Client: The target is the enamine deaminase RidA from the Bacteroidota/Chlorobiota group. What chemical problem does the site pose for a minibinder?

Consultant: It is built from loops that mix hydrophobic, polar and charged side chains. A binder has to cover the greasy parts while compensating any polar groups it strips of water. The structures here are predictions, and every binding outcome is calculated from them rather than measured.

Client: The target sequence is: MRIIQTENMLAPNGHYSQCIEHNGILYLSGQLPIDPQTKTIPRTISEQTILVLKNIASILHEAGSDKNNVLQGRIYIPSIKLWDEVNTVYSKFFGTHQPVRCIIPTNELHYGALIEIEVTAILKP

The 64-residue starting binder is: QLSPEEQALYKEFYDLANKALDNGMEPLEAYYSLEKLVAKKYGDDDKVYDLYYDAFKKVVKERQ

The predicted pose of the binder on its target:
């Protein structure tokens, strides 16, 4: 088991790891749309989705993976009304790669975020 | 270009952000707490939010 924490991403604020690797599988904690440099959250759902996916891509890169090696995505949104805008950004980000996916309507997310995404991935071959 | 009123708002937000961080508040908590105060005072106004967002980012970058 290998614990992965990138220097350029937010350190975990609580009892969790940013990423754990075990047997070539990467388990990422849920990512909020927080800019790791400025500690801000963009206003719109589209901007937040772009930033969450960028943060995920950064963690994957540090771990020796990439977006094409994501197996599963879980998308948490406080209202199902946000889904169409999220899906537009999400599908553009992954392109032809189609991880298994679940969309989960929730109550409020931490810091008033409009989206949180949790992924499981594999190391690049 | 920012109007004189927008420049005054930017300065207000810049000063609020610096005060919160000078008092030892964690940046993300400060951002979230001040965002709520800005929304309460000025309402849901896209331009006001953009000024707050830009001011807060500048303050954090200056402290890096």
């Amino acid at each position: 088991m290998r614990i992965i924490q990138t220097e350029n991403m937010l350190a975990p604020n609580g009892h969790y790891s940013q990423c754990i690797e075990h047997n070539g599988i990467l388990y990422l904690s849920g990512q909020l749309p927080i800019d790791p440099q400025t500690k801000t959250i963009p206003r719109t759902i589209s901007e937040q989705t772009i930033l969450v996916l960028k943060n995920i891509a950064s963690i994957l890169h540090e771990a020796g993976s990439d977006k094409n090696n994501v197996l599963q995505g879980r998308i948490y949104i406080p209202s199902i009304k946000l889904w169409d805008e999220v899906n537009t950004v999400y599908s553009k980000f992954f392109g032809t790669h189609q991880p298994v996916r679940c969309i989960i309507p929730t109550n409020e997310l931490h810091y008033g975020a409009l989206i949180e995404i949790e992924v499981t991935a594999i190391l690049k071959p | 270009q920012l109007s004189p009123e927008e420049q005054a708002l930017y300065k207000e937000f810049y000063d609020l952000a610096n005060k919160a961080l000078d008092n030892g508040m964690e940046p993300l908590e400060a951002y979230y707490s001040l965002e709520k105060l800005v929304a309460k005072k000025y309402g849901d106004d896209d331009k006001v939010y953009d000024l707050y967002y830009d001011a807060f980012k500048k303050v954090v970058k200056e402290r890096q």

How does the variant L28F/E29I/Y32F, on the binder's second helix, compare with it?

Consultant: It is computed to be unfavorable. All three mutations make the helix more hydrophobic, but neither the start nor the variant docks reliably, so contacts cannot explain the difference. The start remains the incumbent, the best design so far and the basis for the next variant.

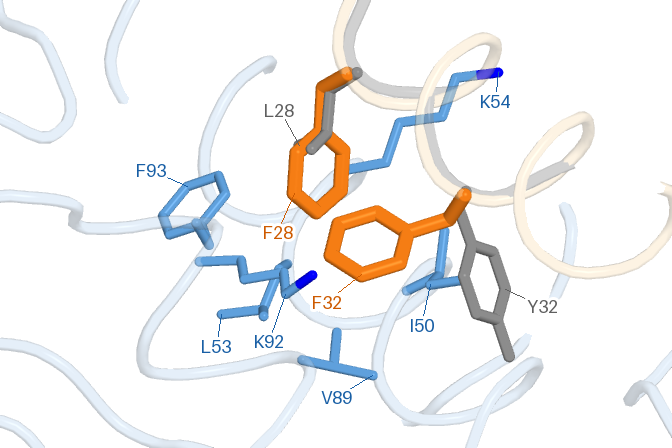
L28F and Y32F near target I50, V89 and F93, with the old binder laid onto the new pose; old side chains are gray, new ones orange and target residues blue. Dashes in these pictures mark polar contacts in a single prediction; the description keeps to bonds found in a majority of the models.

Client: What about L28I/E29W/D45Q?

Consultant: The prediction is essentially unchanged. Reshaping one aliphatic side chain and replacing two acids with tryptophan and glutamine still leaves the binder's placement uncertain. Nothing is carried forward.

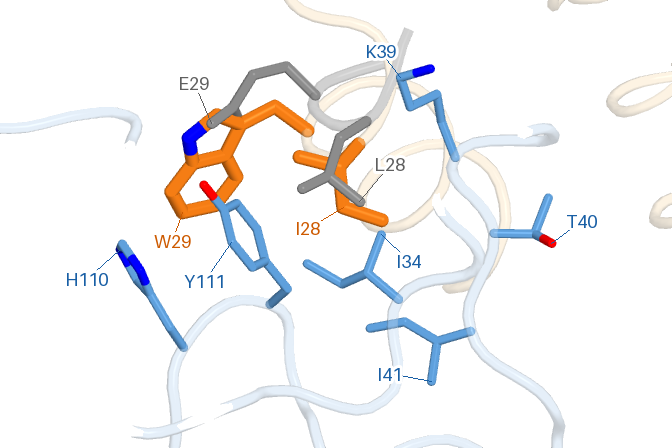
L28I and E29W, shown with target I34, K39, T40, I41 and Y111.

Client: And L28W/Y32W/D44E?

Consultant: That is a predicted loss against the start. The tryptophans offer broad aromatic surfaces and the loop acid grows longer, yet no dependable binding mode emerges to interpret.

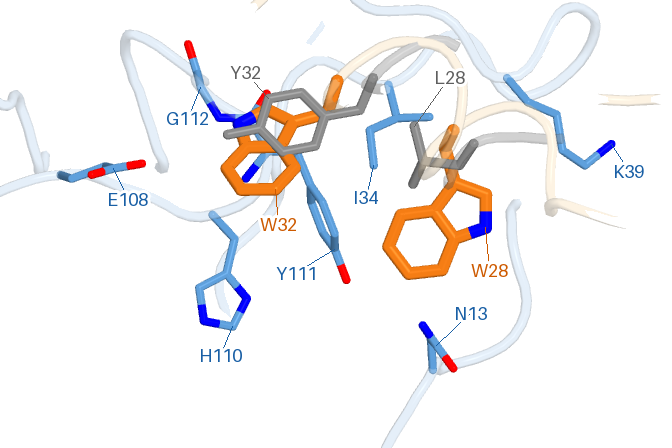
L28W and Y32W, shown with target I34, E108, H110 and Y111.

Client: How does Y32M/Y49F/K57N fare?

Consultant: The modelled interaction gets weaker. The second helix trades a ring for a flexible thioether, while the third loses a hydroxyl and a positive charge. With the docking still unsettled, the cause is unclear.

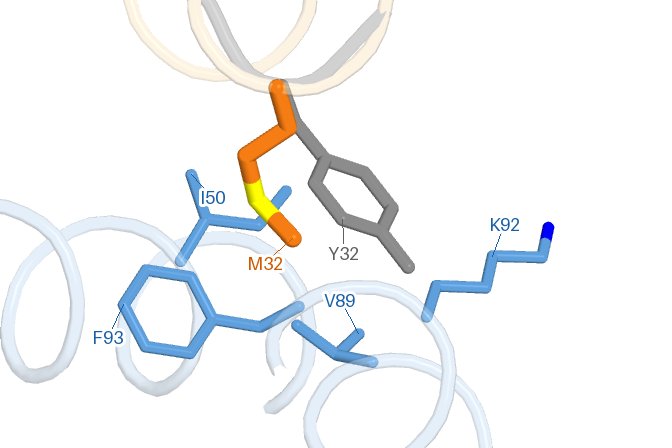
Y32M with target I50, V89, K92 and F93, the old binder laid onto the new pose.

Client: What happens with E29M/Y31E?

Consultant: This pair is computed to be unfavorable, so the start stays. It effectively moves an acid along the second helix and gives up a ring for methionine, without producing a trustworthy interface.

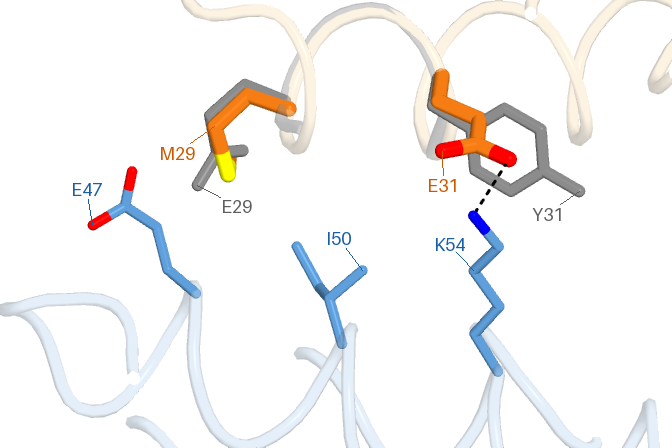
Y31E and E29M with target E47, I50 and K54, the old binder laid onto the new pose.

Client: What does L28I/Y31Q do?

Consultant: It brings a large predicted gain and becomes the incumbent. The previously unplaced binder now has a well-defined position. Its I28 nestles against target I34, T40, I41 and Y111, and forms a backbone-to-backbone hydrogen bond with target K39. A helical turn away, binder Q31 rests on target T40 and hydrogen-bonds to the backbone of target I41.

Isoleucine plausibly fits the hydrophobic patch, while glutamine's amide satisfies an exposed peptide group. L28I gives no gain in its earlier combination, which hints that Q31 matters, but neither mutation is tested alone.

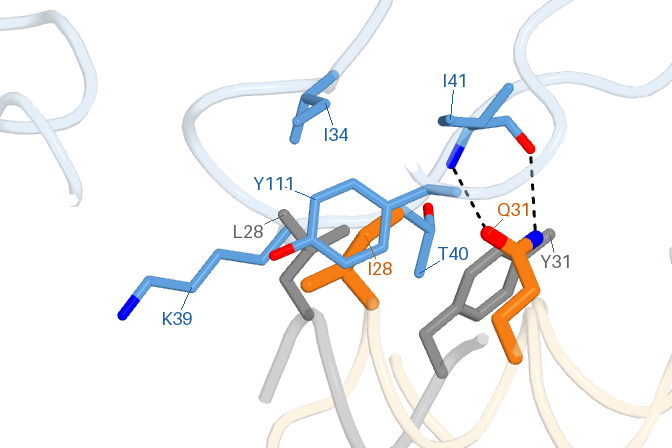
L28I and Y31Q, shown with target I34, K39, T40, I41 and Y111.

Client: From that incumbent, what about P27L/Y53F?

Consultant: The modelled interaction gets much weaker, and the defined pose disappears. In the incumbent, binder P27 lies against target K39, and Y53, on the third helix, covers target P42 and R43. Phenylalanine keeps the ring but drops the hydroxyl, while leucine removes proline's backbone constraint at the start of the second helix. Either could be responsible.

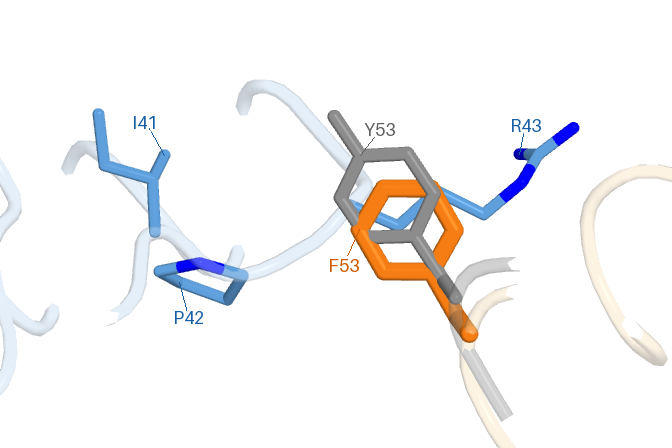
Y53F, shown with target I41, P42 and R43.

Client: And E26W/Q31S/Y53V?

Consultant: A large predicted loss follows, with no reliable docking. Binder E26, in a loop, only grazes target K39, but the other two positions are more engaged. Serine is probably too short to reach the target I41 backbone as glutamine does, and valine offers target P42 and R43 much less surface than tyrosine.

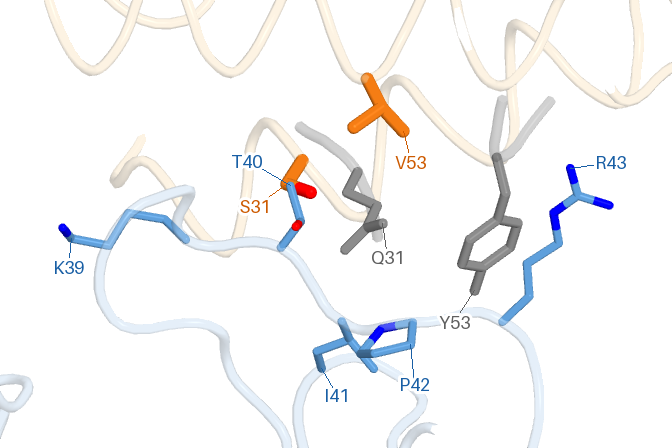
Q31S and Y53V, shown with target T40, I41, P42 and R43.

Client: How about I28Q/Y32V/F56Q?

Consultant: It is computed to be strongly unfavorable, and the placement becomes uncertain. In the incumbent, I28 occupies the hydrophobic patch, Y32 hydrogen-bonds to target E108 and leans on target Y111 and G112, and F56 meets target T40. The glutamines put polar amides where nonpolar surfaces were, and valine lacks both tyrosine's reach and its hydroxyl. All three may contribute.

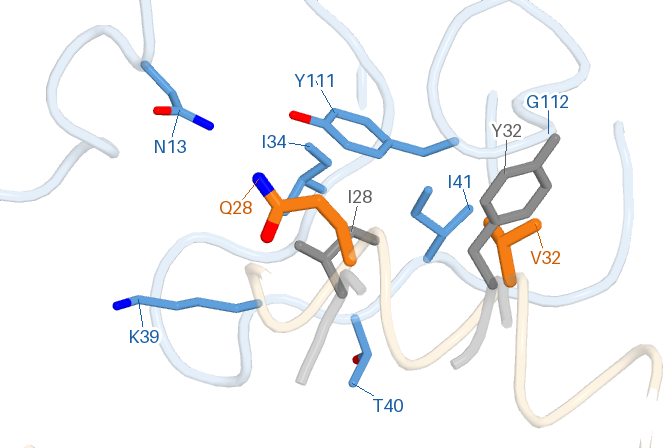
I28Q and Y32V, shown with target I34, T40, I41, Y111 and G112.

Client: What is the result for D50E/Y53R?

Consultant: The predicted loss is large, and no clear pose survives. Binder D50 forms a salt bridge with target R43 in the incumbent, with Y53 alongside. Glutamate preserves the charge but changes its reach, and arginine puts a positive charge near the target's own. Repulsion is a reasonable guess, though the pair does not isolate it.

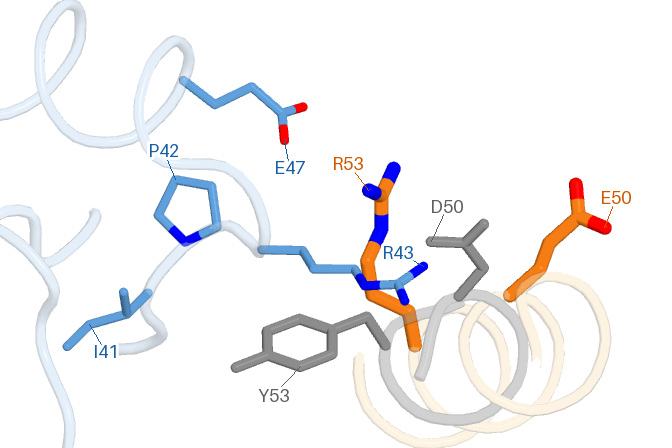
Y53R and D50E, shown with target I41, P42, R43 and E47.

Client: And L37A/K47R/K61L?

Consultant: The modelled interaction gets stronger, and all three mutations join the incumbent. Binder positions 37 and 47 make no persistent target contact before or after. Position 61, on the third helix, goes from no steady contact to brushing target T38. Leucine might suit that threonine's methyl group, but so light a touch does not really explain the gain.

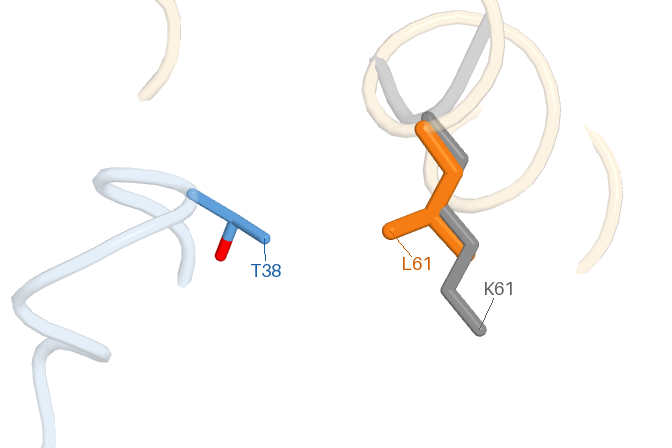
K61L, shown with target T38.

Client: What does I28E/D46F/Y49Q give?

Consultant: It gives a large predicted loss and an unresolved pose. Glutamate would bring a charge into the patch around target I34 and I41, where shedding water is likely costly. Phenylalanine cannot keep binder D46's salt bridge to target R43, which the incumbent pairs with a backbone hydrogen bond. The binder's Y49 ring, which lies against that same arginine, goes too.

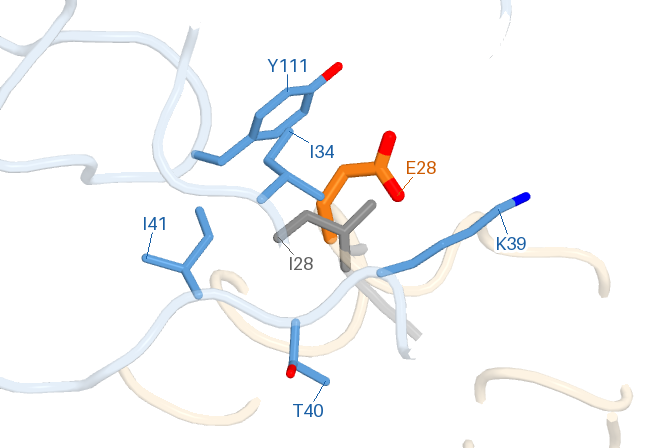
I28E, shown with target I34, K39, T40, I41 and Y111.

Client: How does E29R/Y49L/Y53N compare?

Consultant: It is computed to be far less favorable, although the binder stays docked. Binder R29 skims target Y111 as the glutamate did, and also target N13. L49 keeps only a glancing contact with target R43, and N53 retains that arginine but loses target P42. Elsewhere, binder I28 and L61 settle against target K39 and T38, respectively. Thinner coverage of the proline and arginine may outweigh those additions.

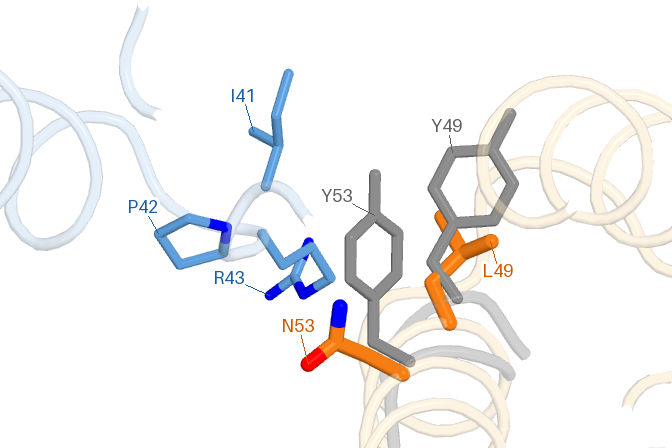
Y53N and Y49L, shown with target I41, P42 and R43.

Client: What about V60E/Q64M, at the binder's C-terminal end?

Consultant: The modelled interaction weakens sharply. E60 still meets target T38, but brings a carboxylate where valine offered a nonpolar surface. M64 lies along target Q37 and T38, yet loses glutamine's hydrogen bond to the Q37 backbone. Binder Y49 also loses its packing with target R43. Keeping contact seems insufficient when its chemistry changes.

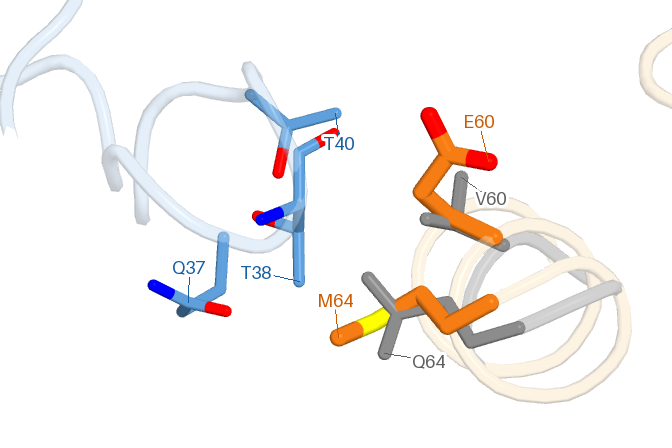
Q64M and V60E, shown with target Q37, T38 and T40.

Client: And P27V/Y49A/D50M?

Consultant: This variant is computed to be favorable and takes over as the incumbent. V27 keeps proline's contact with target K39. A49 hardly reaches target R43, while M50 lies against that arginine in place of the salt bridge. The binder also loses D46's salt bridge to it, and I28's backbone hydrogen bond with target K39.

Exposed salt bridges often contribute little because water competes for both partners, and methionine may compensate by covering the arginine's aliphatic stem. That is an inference, since the three mutations arrive together. Positions 27, 49 and 50 all change in earlier losing variants, so a combined loss need not rule out each position involved.

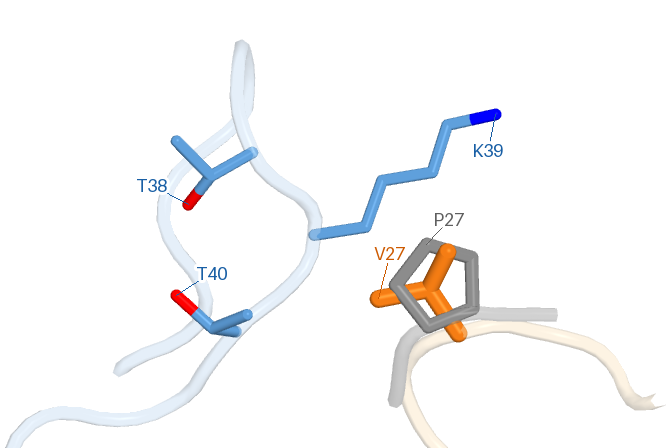
P27V, shown with target T38, K39 and T40.

Client: What happens with D46N/F56D/Q64N?

Consultant: The result is a large predicted loss, with no dependable pose. Binder D46 has only a faint contact with target R43 by now, so the other mutations are likelier causes. Aspartate replaces the ring against target T40 with a small charged group, and asparagine may be too short to preserve Q64's hydrogen bond to the target Q37 backbone.

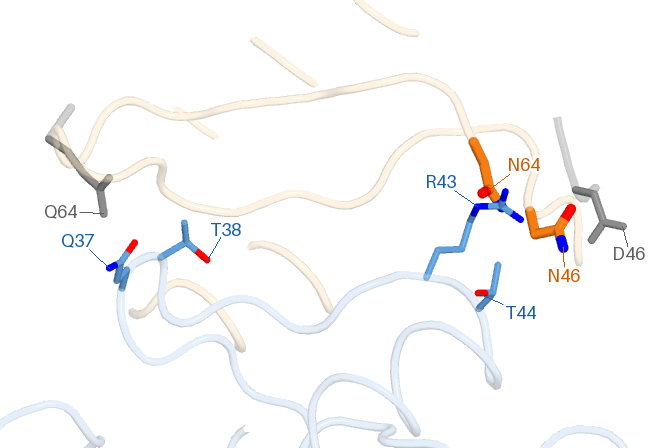
Q64N and D46N with target Q37, T38, R43 and T44, the variant laid onto the earlier design's pose.

Client: Which design is best overall?

Consultant: The one combining L28I/Y31Q, L37A/K47R/K61L and P27V/Y49A/D50M. It shows a large predicted gain over the start and has a confidently modelled interface.

Its sequence is: QLSPEEQALYKEFYDLANKALDNGMEVIEAQYSLEKAVAKKYGDDDRVAMLYYDAFKKVVLERQ

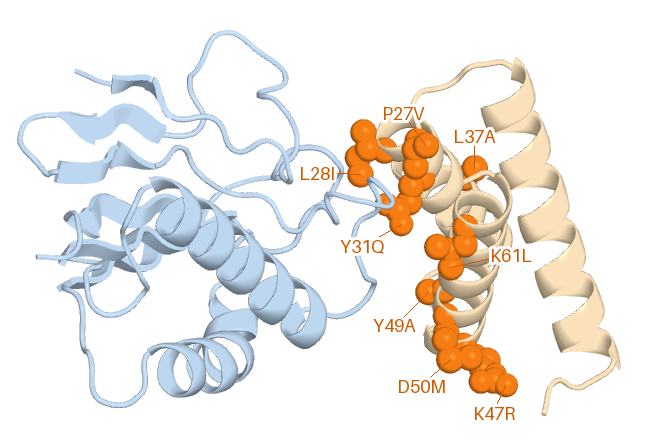
The whole final complex, with the target pale blue, the binder pale orange and side chains that differ from the start as orange spheres.

Client: So what does this target want from a binder?

Consultant: The predictions favor nonpolar coverage of its loops, together with neutral amides that reach its backbone. On the binder's second helix, that means a branched hydrophobe, I28, against target I34, T40, I41 and Y111, and Q31 bonding to the target I41 backbone. Beside them, compact V27 meets target K39 and aromatic Y32 covers target Y111 and G112.

On the third helix, the favored set is flexible M50 against target R43, tyrosine at 53 over target P42 and R43, aromatic F56 on target T40 and small, nonpolar V60 on target T38. The terminal Q64 bonds to the target Q37 backbone. Salt bridges to target R43 and a ring at binder position 49 appear dispensable.

The predictions argue against polar or charged replacements at binder positions 28, 56 and 60, shortening or removing the glutamines at 31 and 64, and replacing the tyrosines at 32 and 53. Each warning rests on combined mutations, so the pattern is firmer than the verdict on any single residue.